# Mutations at the interface between a nanobody and a bacterial prolyl isomerase

The target is a bacterial peptidyl-prolyl cis-trans isomerase: MITLQTTFGDIKLELDFEKAPKTAANFKQYAEDGFYNGTIFHRVIDGFMIQGGGMTEDMKEKDSRDPIENEADNGLANNTGTIAMARTMDPHSASAQFFINVKDNDFLNHTGKNTQGWGYCVFGKVVEGMDVVNKIKGVPTGNSGFHQDVPKEPVLINNVIVEG

The starting binder is a 120-residue nanobody: QLQLVESGGGLVQAGGSLRLSCTASGFAYAMGWFRQGPGKEREFVASILVSRGRTYYADSVKGRFTISRDNAKNTLYLQMNSLKSEDTAVYYCAANKESDYSPGPDKYYWGKGTRVTVSS

Predicted structure:
């Protein structure tokens, strides 16, 4: 169990070490290292997802470890309340940033090992605090420099609790 | 409307080198190269995060290809060394104008491609 303690309250996550072993272990290690403390949900789109874990409130990206293998071919779907890894153009480029789905986002699911079909690796789900997620998804957003969909008031991850 | 124009493709013998260029008409958060070989699906080759300069490479090209960018010219480069016949493909420049980390509705912008043929 991992708990994100945010400005709006706690979000409790259950990680899937069976279906996303490398991804779940990677997220747990960042949490244990305190990497997420003081990061924000910096990209928030109501009706889609809330994204965070890589940027501080001054919109500077924290230095992360090397990327991990994309495990999106694990059969887990990007349904409401699931947590998945954000990444760049390389399908194997996820490191620290994650998002929580606030809608069933079937178009993010793995359909094949190609540009269009790699998808985004689900590695867990919200088990408590979906009400907190729903508050965050609805905050006012705007542009911050070149970044879009940034909460106008920072939504901080103050601390992360790792249990077990 | 972000426009991407590739150049530098051609015919080269195995073991040879080519340098591809891609000029962008505006700002992008990330740029990269993809390729599509005969009868194959389009695959990732290399990318760069524009503001941070961090690079990513497919395993099949690591150590042989180098991605770089000239920020003043909005131009992306791919230096391809030690070319193999399996590198034969149309190479496409791609850009993400919406985010450097972009799950979901953002669409990549694509160039028209430049053909690379590696002869044995």
């Amino acid at each position: 169990m991992i708990t994100l303690q945010t400005t709006f309250g706690d979000i409790k996550l259950e990680l899937d070490f069976e279906k996303a072993p490398k991804t779940a272990a990677n997220f747990k290690q960042y949490a244990e290292d305190g990497f997420y403390n003081g990061t924000i949900f910096h990209r928030v789109i109501d009706g889609f997802m809330i994204q965070g874990g890589g940027m501080t409130e001054d919109m500077k990206e924290k230095d992360s470890r090397d990327p991990i293998e994309n495990e999106a071919d694990n059969g887990l779907a990007n349904n409401t309340g699931t947590i998945a890894m954000a990444r760049t153009m390389d399908p194997h480029s996820a490191s620290a940033q994650f998002f929580i789905n606030v809608k069933d986002n079937d178009f993010l699911n793995h359909t094949g090992k190609n540009t269009q079909g790699w998808g985004y690796c689900v590695f867990g789900k919200v088990v408590e605090g979906m009400d907190v997620v729903n508050k965050i998804k609805g905050v006012p957003t705007g542009n911050s420099g070149f970044h879009q969909d940034v909460p106008k008031e920072p939504v901080l991850i103050n601390n992360v609790i790792v249990e077990g | 409307q972000l426009q991407l124009v590739e150049s530098g493709g051609g015919l080269v013998q195995a073991g040879g080198s080519l340098r591809l260029s891609c000029t962008a008409s505006g700002f992008a958060y990330a740029m990269g190269w993809f390729r599509q070989g005969p009868g194959k699906e389009r695959e990732f080759v290399a990318s760069i995060l524009v503001s941070r300069g961090r690079t990513y490479y497919a395993d099949s090209v690591k150590g042989r290809f180098t991605i770089s960018r000239d920020n003043a010219k909005n131009t992306l480069y791919l230096q391809m060394n030690s070319l193999k016949s399996e590198d034969t493909a149309v190479y496409y420049c791609a850009a993400n104008k919406e985010s450097d980390y972009s799950p979901g509705p953002d669409k990549y912008y694509w160039g028209k491609g430049t053909r690379v043929t590696v002869s044995s």

At the starting site, binder Tyr101, Ser102 and Pro103 sit among target Gln51, Glu61, Arg87, Phe99 and Tyr120. The nanobody's framework covers target Met89 and Thr115, while its Phe27 and Tyr29 meet target Phe146. Numbering is sequential along each chain and follows no antibody scheme.

All structures and binding effects described here are computed, not measured. Each trial mutates the best design so far, called the parent.

## 1. Position 100

With aspartate 100 to glutamate, the predicted hold on the target is neither firmer nor looser than the parent's. The aspartate only grazes target Arg87 and Thr88, and the longer glutamate brings its negative charge near target Glu61. Binder Arg52 also loses its salt bridge to target Asp63. The parent stays.

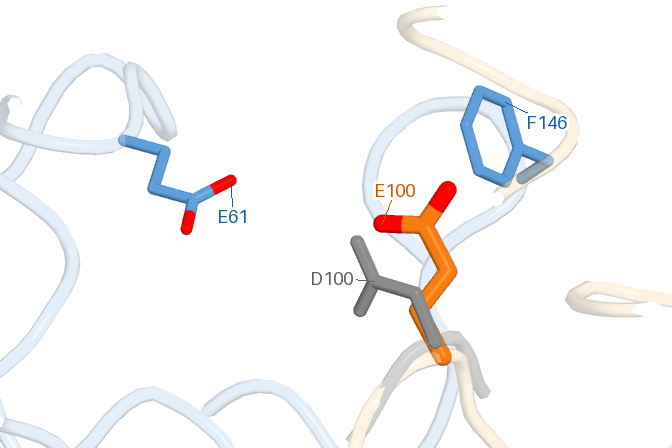
Aspartate 100 to glutamate beside target Glu61 and Phe146, with the old side chain gray, the new one orange and target residues blue. Throughout, dashed lines are the polar contacts of just the one model drawn; only those that persist from model to model count as bonds in the text.

## 2. Positions 27, 29, 30 and 101

A variant combining phenylalanine 27 to leucine, tyrosine 29 to leucine, alanine 30 to tryptophan and tyrosine 101 to serine is predicted to bind far worse than the parent and is dropped. It cannot be placed reliably on the target. Losing the rings that meet target Phe146, Arg87 and Thr88 is a plausible cause, though the added tryptophan may contribute.

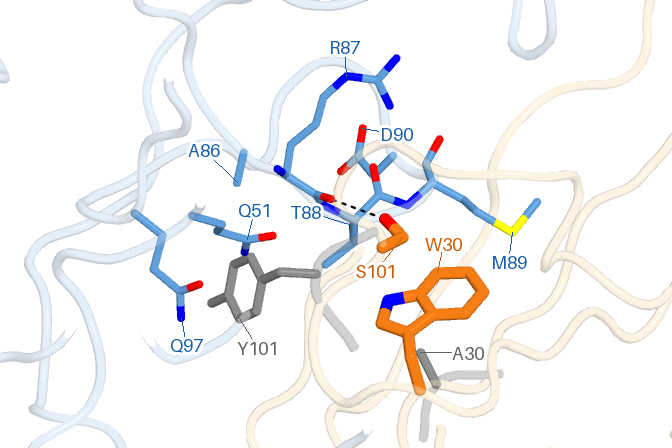
Tyrosine 101 to serine and alanine 30 to tryptophan, with target Gln51, Arg87, Thr88 and Met89.

## 3. Positions 30, 49, 106 and 108

Together, alanine 30 to tyrosine, leucine 49 to glycine, aspartate 106 to phenylalanine and tyrosine 108 to leucine are unfavorable for predicted binding. The new Tyr30 and Leu108 rest on target Met89, but glycine gives up leucine's contact with target Thr88. The binder shifts, losing Phe27's packing and Tyr29's hydrogen bond at target Phe146, which may outweigh the contacts gained. The parent is retained.

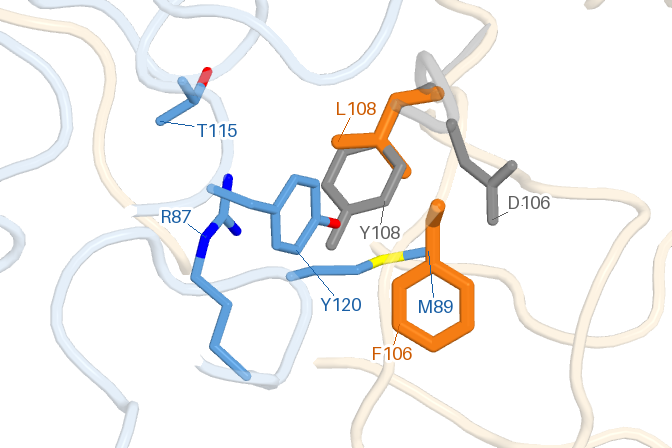
Aspartate 106 to phenylalanine and tyrosine 108 to leucine near target Met89 and Tyr120, with the old binder overlaid on the new pose.

## 4. Positions 30, 96, 98 and 101

Alanine 30 to tyrosine, asparagine 96 to tryptophan, glutamate 98 to asparagine and tyrosine 101 to tryptophan make a poorer predicted binder than the parent, which stays. Binder Tyr30 and Trp96 add packing against target Thr88 and Met89. However, the tryptophan at 101 lacks tyrosine's hydrogen bond to target Glu61, and framework bonds to target Asn114 and Thr115 disappear. Extra bulk apparently does not repay these polar losses.

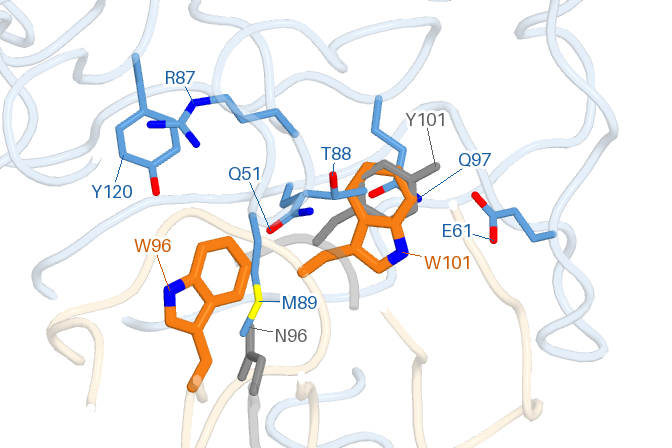
Tyrosine 101 to tryptophan and asparagine 96 to tryptophan, with target Glu61, Thr88 and Met89.

## 5. Positions 52, 54, 96 and 98

With arginine 52 to serine, arginine 54 to lysine, asparagine 96 to aspartate and glutamate 98 to aspartate, the modelled hold is firmer than the parent's. Binder Arg52's salt bridges to target Glu61 and Asp63 go, while position 54 trades a hydrogen bond with target Ser64 for a salt bridge to Glu61. The new aspartates only brush target Met89 and Arg43. Lysine may be a better-placed partner for Glu61, but no mutation is isolated. All four are carried forward.

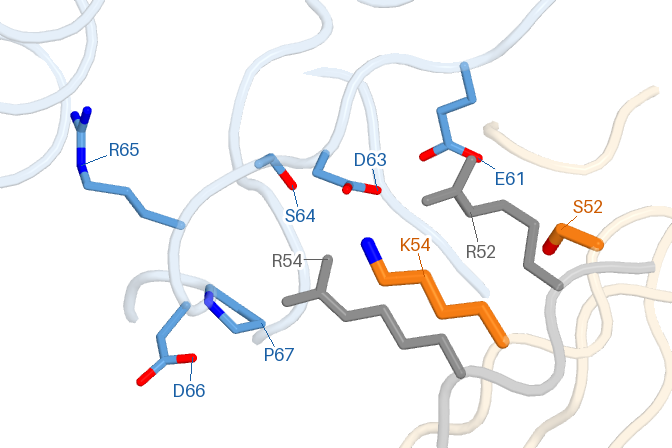
Arginine 54 to lysine and arginine 52 to serine, with target Glu61, Asp63 and Ser64.

## 6. Positions 51 and 100

The variant with serine 51 to isoleucine and aspartate 100 to glutamate is predicted to bind better and becomes the parent. Where serine had no lasting contact, isoleucine lays its nonpolar side chain against the rings of target Phe146 and His147. Binder Glu100 gains a backbone hydrogen bond to target Thr88 but sits near the like-charged target Glu61. Since it was neutral alone in trial 1, isoleucine is the likelier contributor.

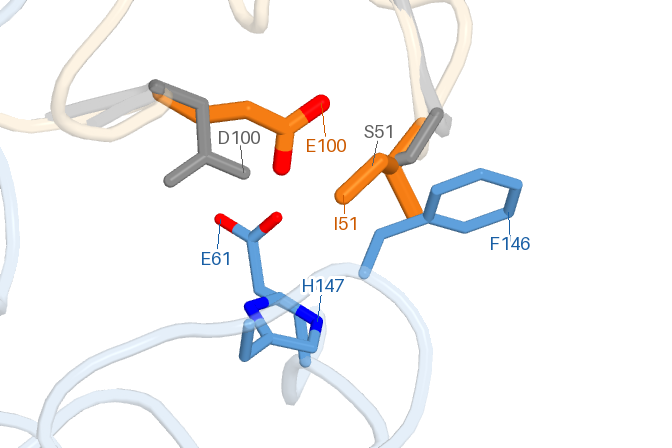
Aspartate 100 to glutamate and serine 51 to isoleucine, with target Glu61, Phe146 and His147.

## 7. Position 107

Lysine 107 to serine is favorable for predicted binding and is carried forward. Neither residue contacts the target consistently, so the effect appears indirect. Binder Ser102 gains hydrogen bonds to target Tyr120 and the Arg87 backbone, and binder Tyr101 regains packing on target Thr88, although binder Glu100 and Pro103 give up contacts. The smaller, uncharged residue may let the loop settle better.

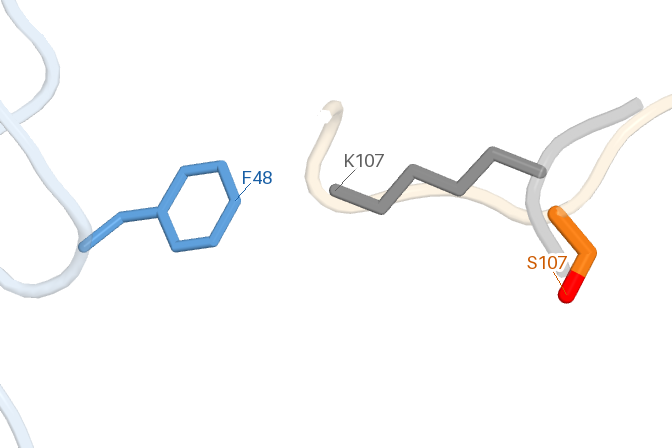
Lysine 107 to serine, with target Phe48.

## 8. Positions 29, 54, 95 and 96

Tyrosine 29 to asparagine, lysine 54 to leucine, alanine 95 to isoleucine and aspartate 96 to threonine yield a poorer binder in the prediction and are discarded. Asparagine loses tyrosine's packing and hydrogen bond at target Phe146, and leucine cannot form a salt bridge with target Glu61. These losses are the likeliest explanation, as binder positions 95 and 96 still only skim target Met89.

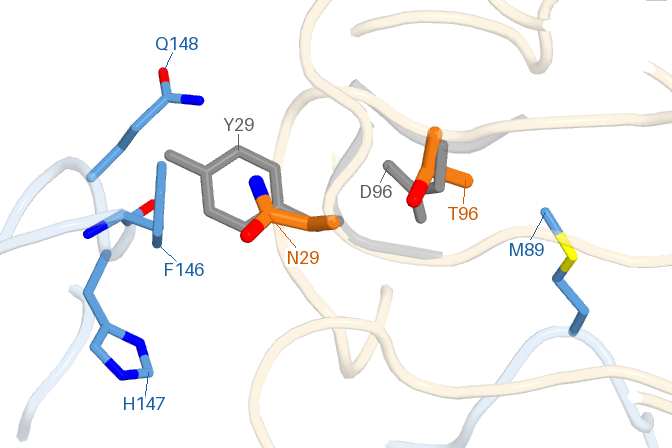
Tyrosine 29 to asparagine and aspartate 96 to threonine, with target Met89, Phe146 and Gln148.

## 9. Positions 96 and 100

After aspartate 96 to arginine and glutamate 100 to aspartate, the computed hold is far looser, so the parent stays. Arginine presses against target Met89, which aspartate hardly reached, while binder Tyr29, Pro103 and Pro105 lose packing on target Gln148, Ala86 and Phe48, respectively. The two acids were interchangeable at 100 in trial 1, so suspicion falls on the large positive residue beside a nonpolar methionine.

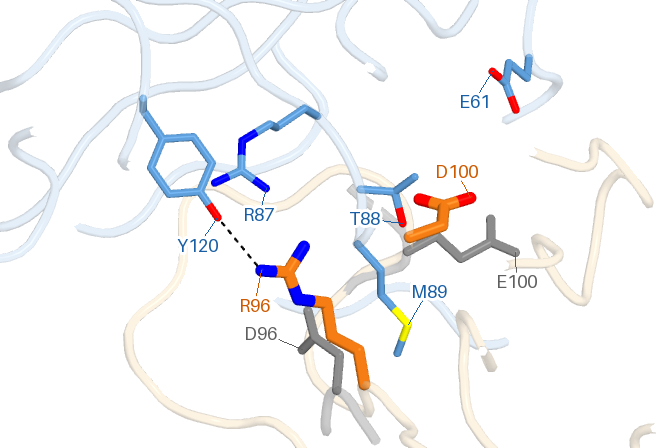
Glutamate 100 to aspartate and aspartate 96 to arginine, with target Glu61, Arg87 and Met89.

## 10. Positions 28, 29, 98 and 100

A variant with alanine 28 to threonine, tyrosine 29 to phenylalanine, aspartate 98 to tyrosine and glutamate 100 to aspartate is expected to bind about as well as the parent, which remains. Binder Phe29 loses the hydrogen bond to target Phe146 but still lies against it, suggesting that the ring matters more than the hydroxyl. Binder Tyr98 replaces a backbone bond to target Gln148 with packing, and the threonine has no stable contact.

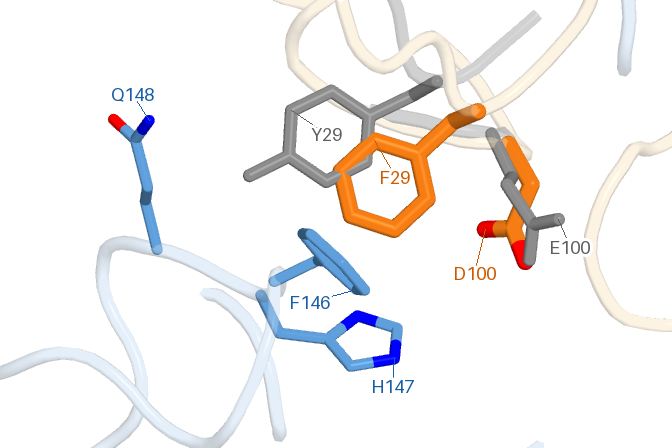
Tyrosine 29 to phenylalanine and glutamate 100 to aspartate, with target Phe146, His147 and Gln148.

## 11. Position 105

Proline 105 to leucine is neutral for predicted binding and is not adopted. Both residues lean on target Phe48, and binder Pro103 adds contact with target Met49. Nonpolar contact seems sufficient here, without proline's rigidity.

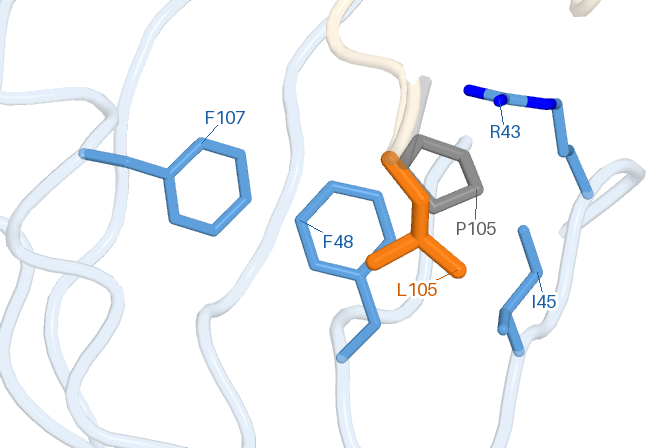
Proline 105 to leucine, with target Ile45, Phe48 and Phe107.

## 12. Positions 102 and 103

Serine 102 to aspartate and proline 103 to isoleucine give a predicted equivalent of the parent, which is kept. Aspartate exchanges serine's hydrogen bonds to target Arg87 and Tyr120 for a salt bridge with target Arg43. Isoleucine occupies proline's hydrophobic pocket among target Phe48, Ala86, Phe99 and Leu108. Gains and losses appear to balance.

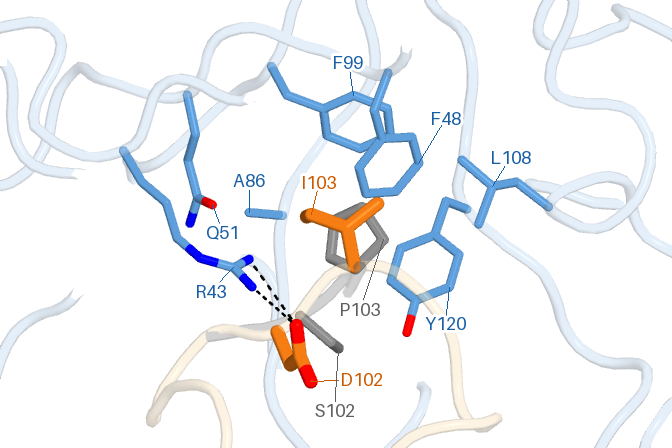
Proline 103 to isoleucine and serine 102 to aspartate, with target Arg43, Phe48, Phe99 and Tyr120.

## 13. Positions 56 and 103

With tyrosine 56 to serine and proline 103 to methionine, the modelled hold is about as firm as before, and the parent stays. Serine swaps tyrosine's packing on target Thr88 and Ser93 for a hydrogen bond to target Asp90. Methionine touches target Arg43 and Phe48 but leaves the rest of the pocket. New contacts elsewhere may compensate, though they do not clearly explain this tolerance.

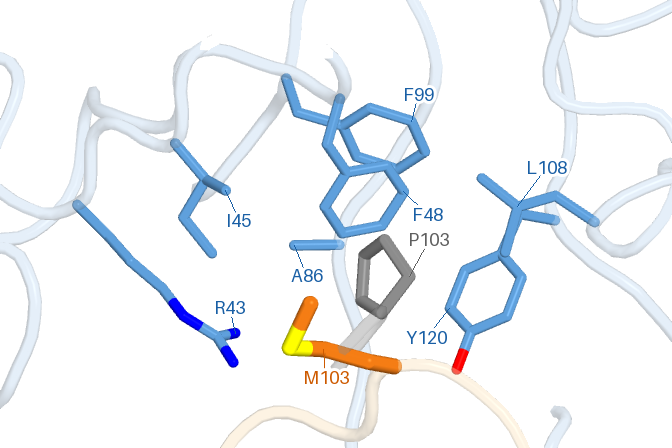
Proline 103 to methionine, with target Arg43, Phe48, Phe99 and Leu108.

## 14. Positions 49, 96, 106 and 107

The variant carrying leucine 49 to isoleucine, aspartate 96 to arginine, aspartate 106 to serine and serine 107 to lysine is predicted to bind far worse and is rejected. Its position on the target is too uncertain for contacts to explain why. It repeats the arginine of trial 9, reverses trial 7 and makes the binder more positive, any of which could matter.

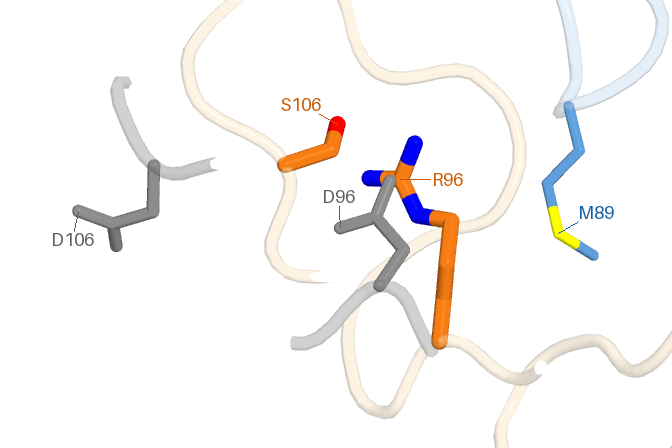
Aspartate 96 to arginine and aspartate 106 to serine, with target Met89.

## 15. Positions 56 and 101

Tyrosine 56 to threonine with tyrosine 101 to glutamate is strongly unfavorable for computed binding and is not kept. Glutamate preserves the backbone bond to target Gln51 and much of the packing, but faces target Glu61 with a like charge where tyrosine offered a hydrogen bond. Repulsion is the probable cause, although threonine also trades contact with target Thr88 and Ser93 for Asp90.

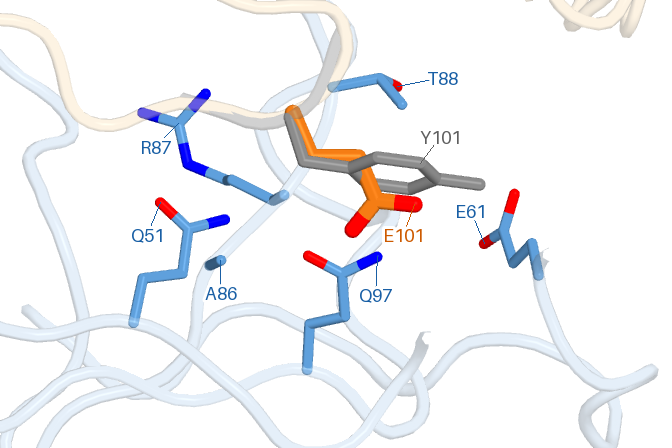
Tyrosine 101 to glutamate, with target Gln51, Glu61, Arg87 and Gln97.

## 16. Positions 27, 51, 52 and 98

Phenylalanine 27 to tyrosine, isoleucine 51 to valine, serine 52 to glycine and aspartate 98 to serine produce a poorer predicted binder, leaving the parent in place. Binder Tyr27 still meets target Phe146, but the shorter valine no longer reaches it, and binder position 98 loses its backbone bond to target Gln148. Either loss may contribute, as may glycine's flexibility.

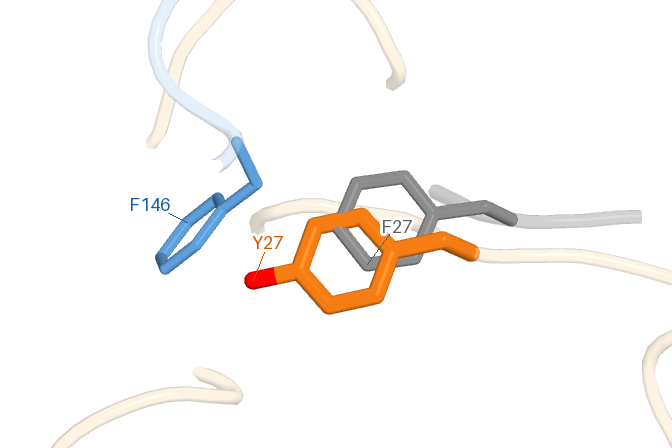
Phenylalanine 27 to tyrosine, with target Phe146.

## 17. Positions 29, 99, 101 and 102

With tyrosine 29 to alanine, serine 99 to glutamate, tyrosine 101 to lysine and serine 102 to tryptophan, the predicted hold is far looser, and the parent stands. No dependable arrangement of the complex emerges. The replaced residues engaged target Phe146, Arg43, Glu61 and Tyr120, respectively, so several anchors are probably disturbed at once.

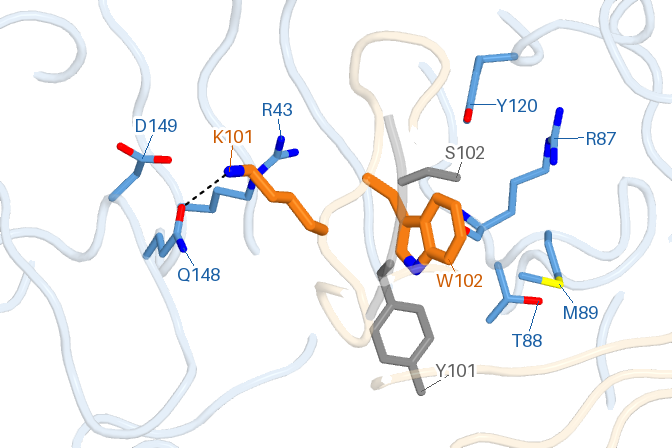
Serine 102 to tryptophan and tyrosine 101 to lysine, with target Arg43, Arg87 and Tyr120.

## The resulting design and what the predictions favor

The best design, predicted to bind far better than the start, combines the mutations of trials 5, 6 and 7: QLQLVESGGGLVQAGGSLRLSCTASGFAYAMGWFRQGPGKEREFVASILVISGKTYYADSVKGRFTISRDNAKNTLYLQMNSLKSEDTAVYYCAADKDSEYSPGPDSYYWGKGTRVTVSS

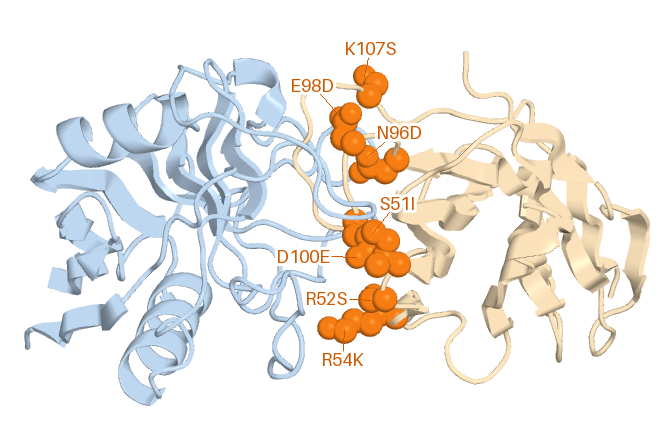
The final complex, with the target pale blue, the binder pale orange and side chains that differ from the start as orange spheres.

The predictions favor an interface centered on binder positions 101 to 103. Tyrosine suits 101, where it packs against target Arg87, Thr88 and Gln97 and hydrogen-bonds to target Glu61. Every variant replacing it fares worse, though always alongside other mutations. Its neighbors are more permissive, accepting a small polar residue at 102 and nonpolar residues at 103 and 105.

Around target Phe146, the favored binder has aromatic rings at 27 and 29 and a side chain with isoleucine's reach at 51. It pairs Lys54 with target Glu61, covers target Met89 with its own Phe34, Phe44 and Tyr108, and carries aspartate at 96 and serine at 107, although neither makes much direct contact.

The predictions argue against glutamate at 101, arginine at 96, lysine at 107 and removal of the ring at 29. Added bulk beside target Met89 also accompanies poorer outcomes. Of these cautions, only the one at 107 rests on an isolated mutation, and the others are inferred from combinations.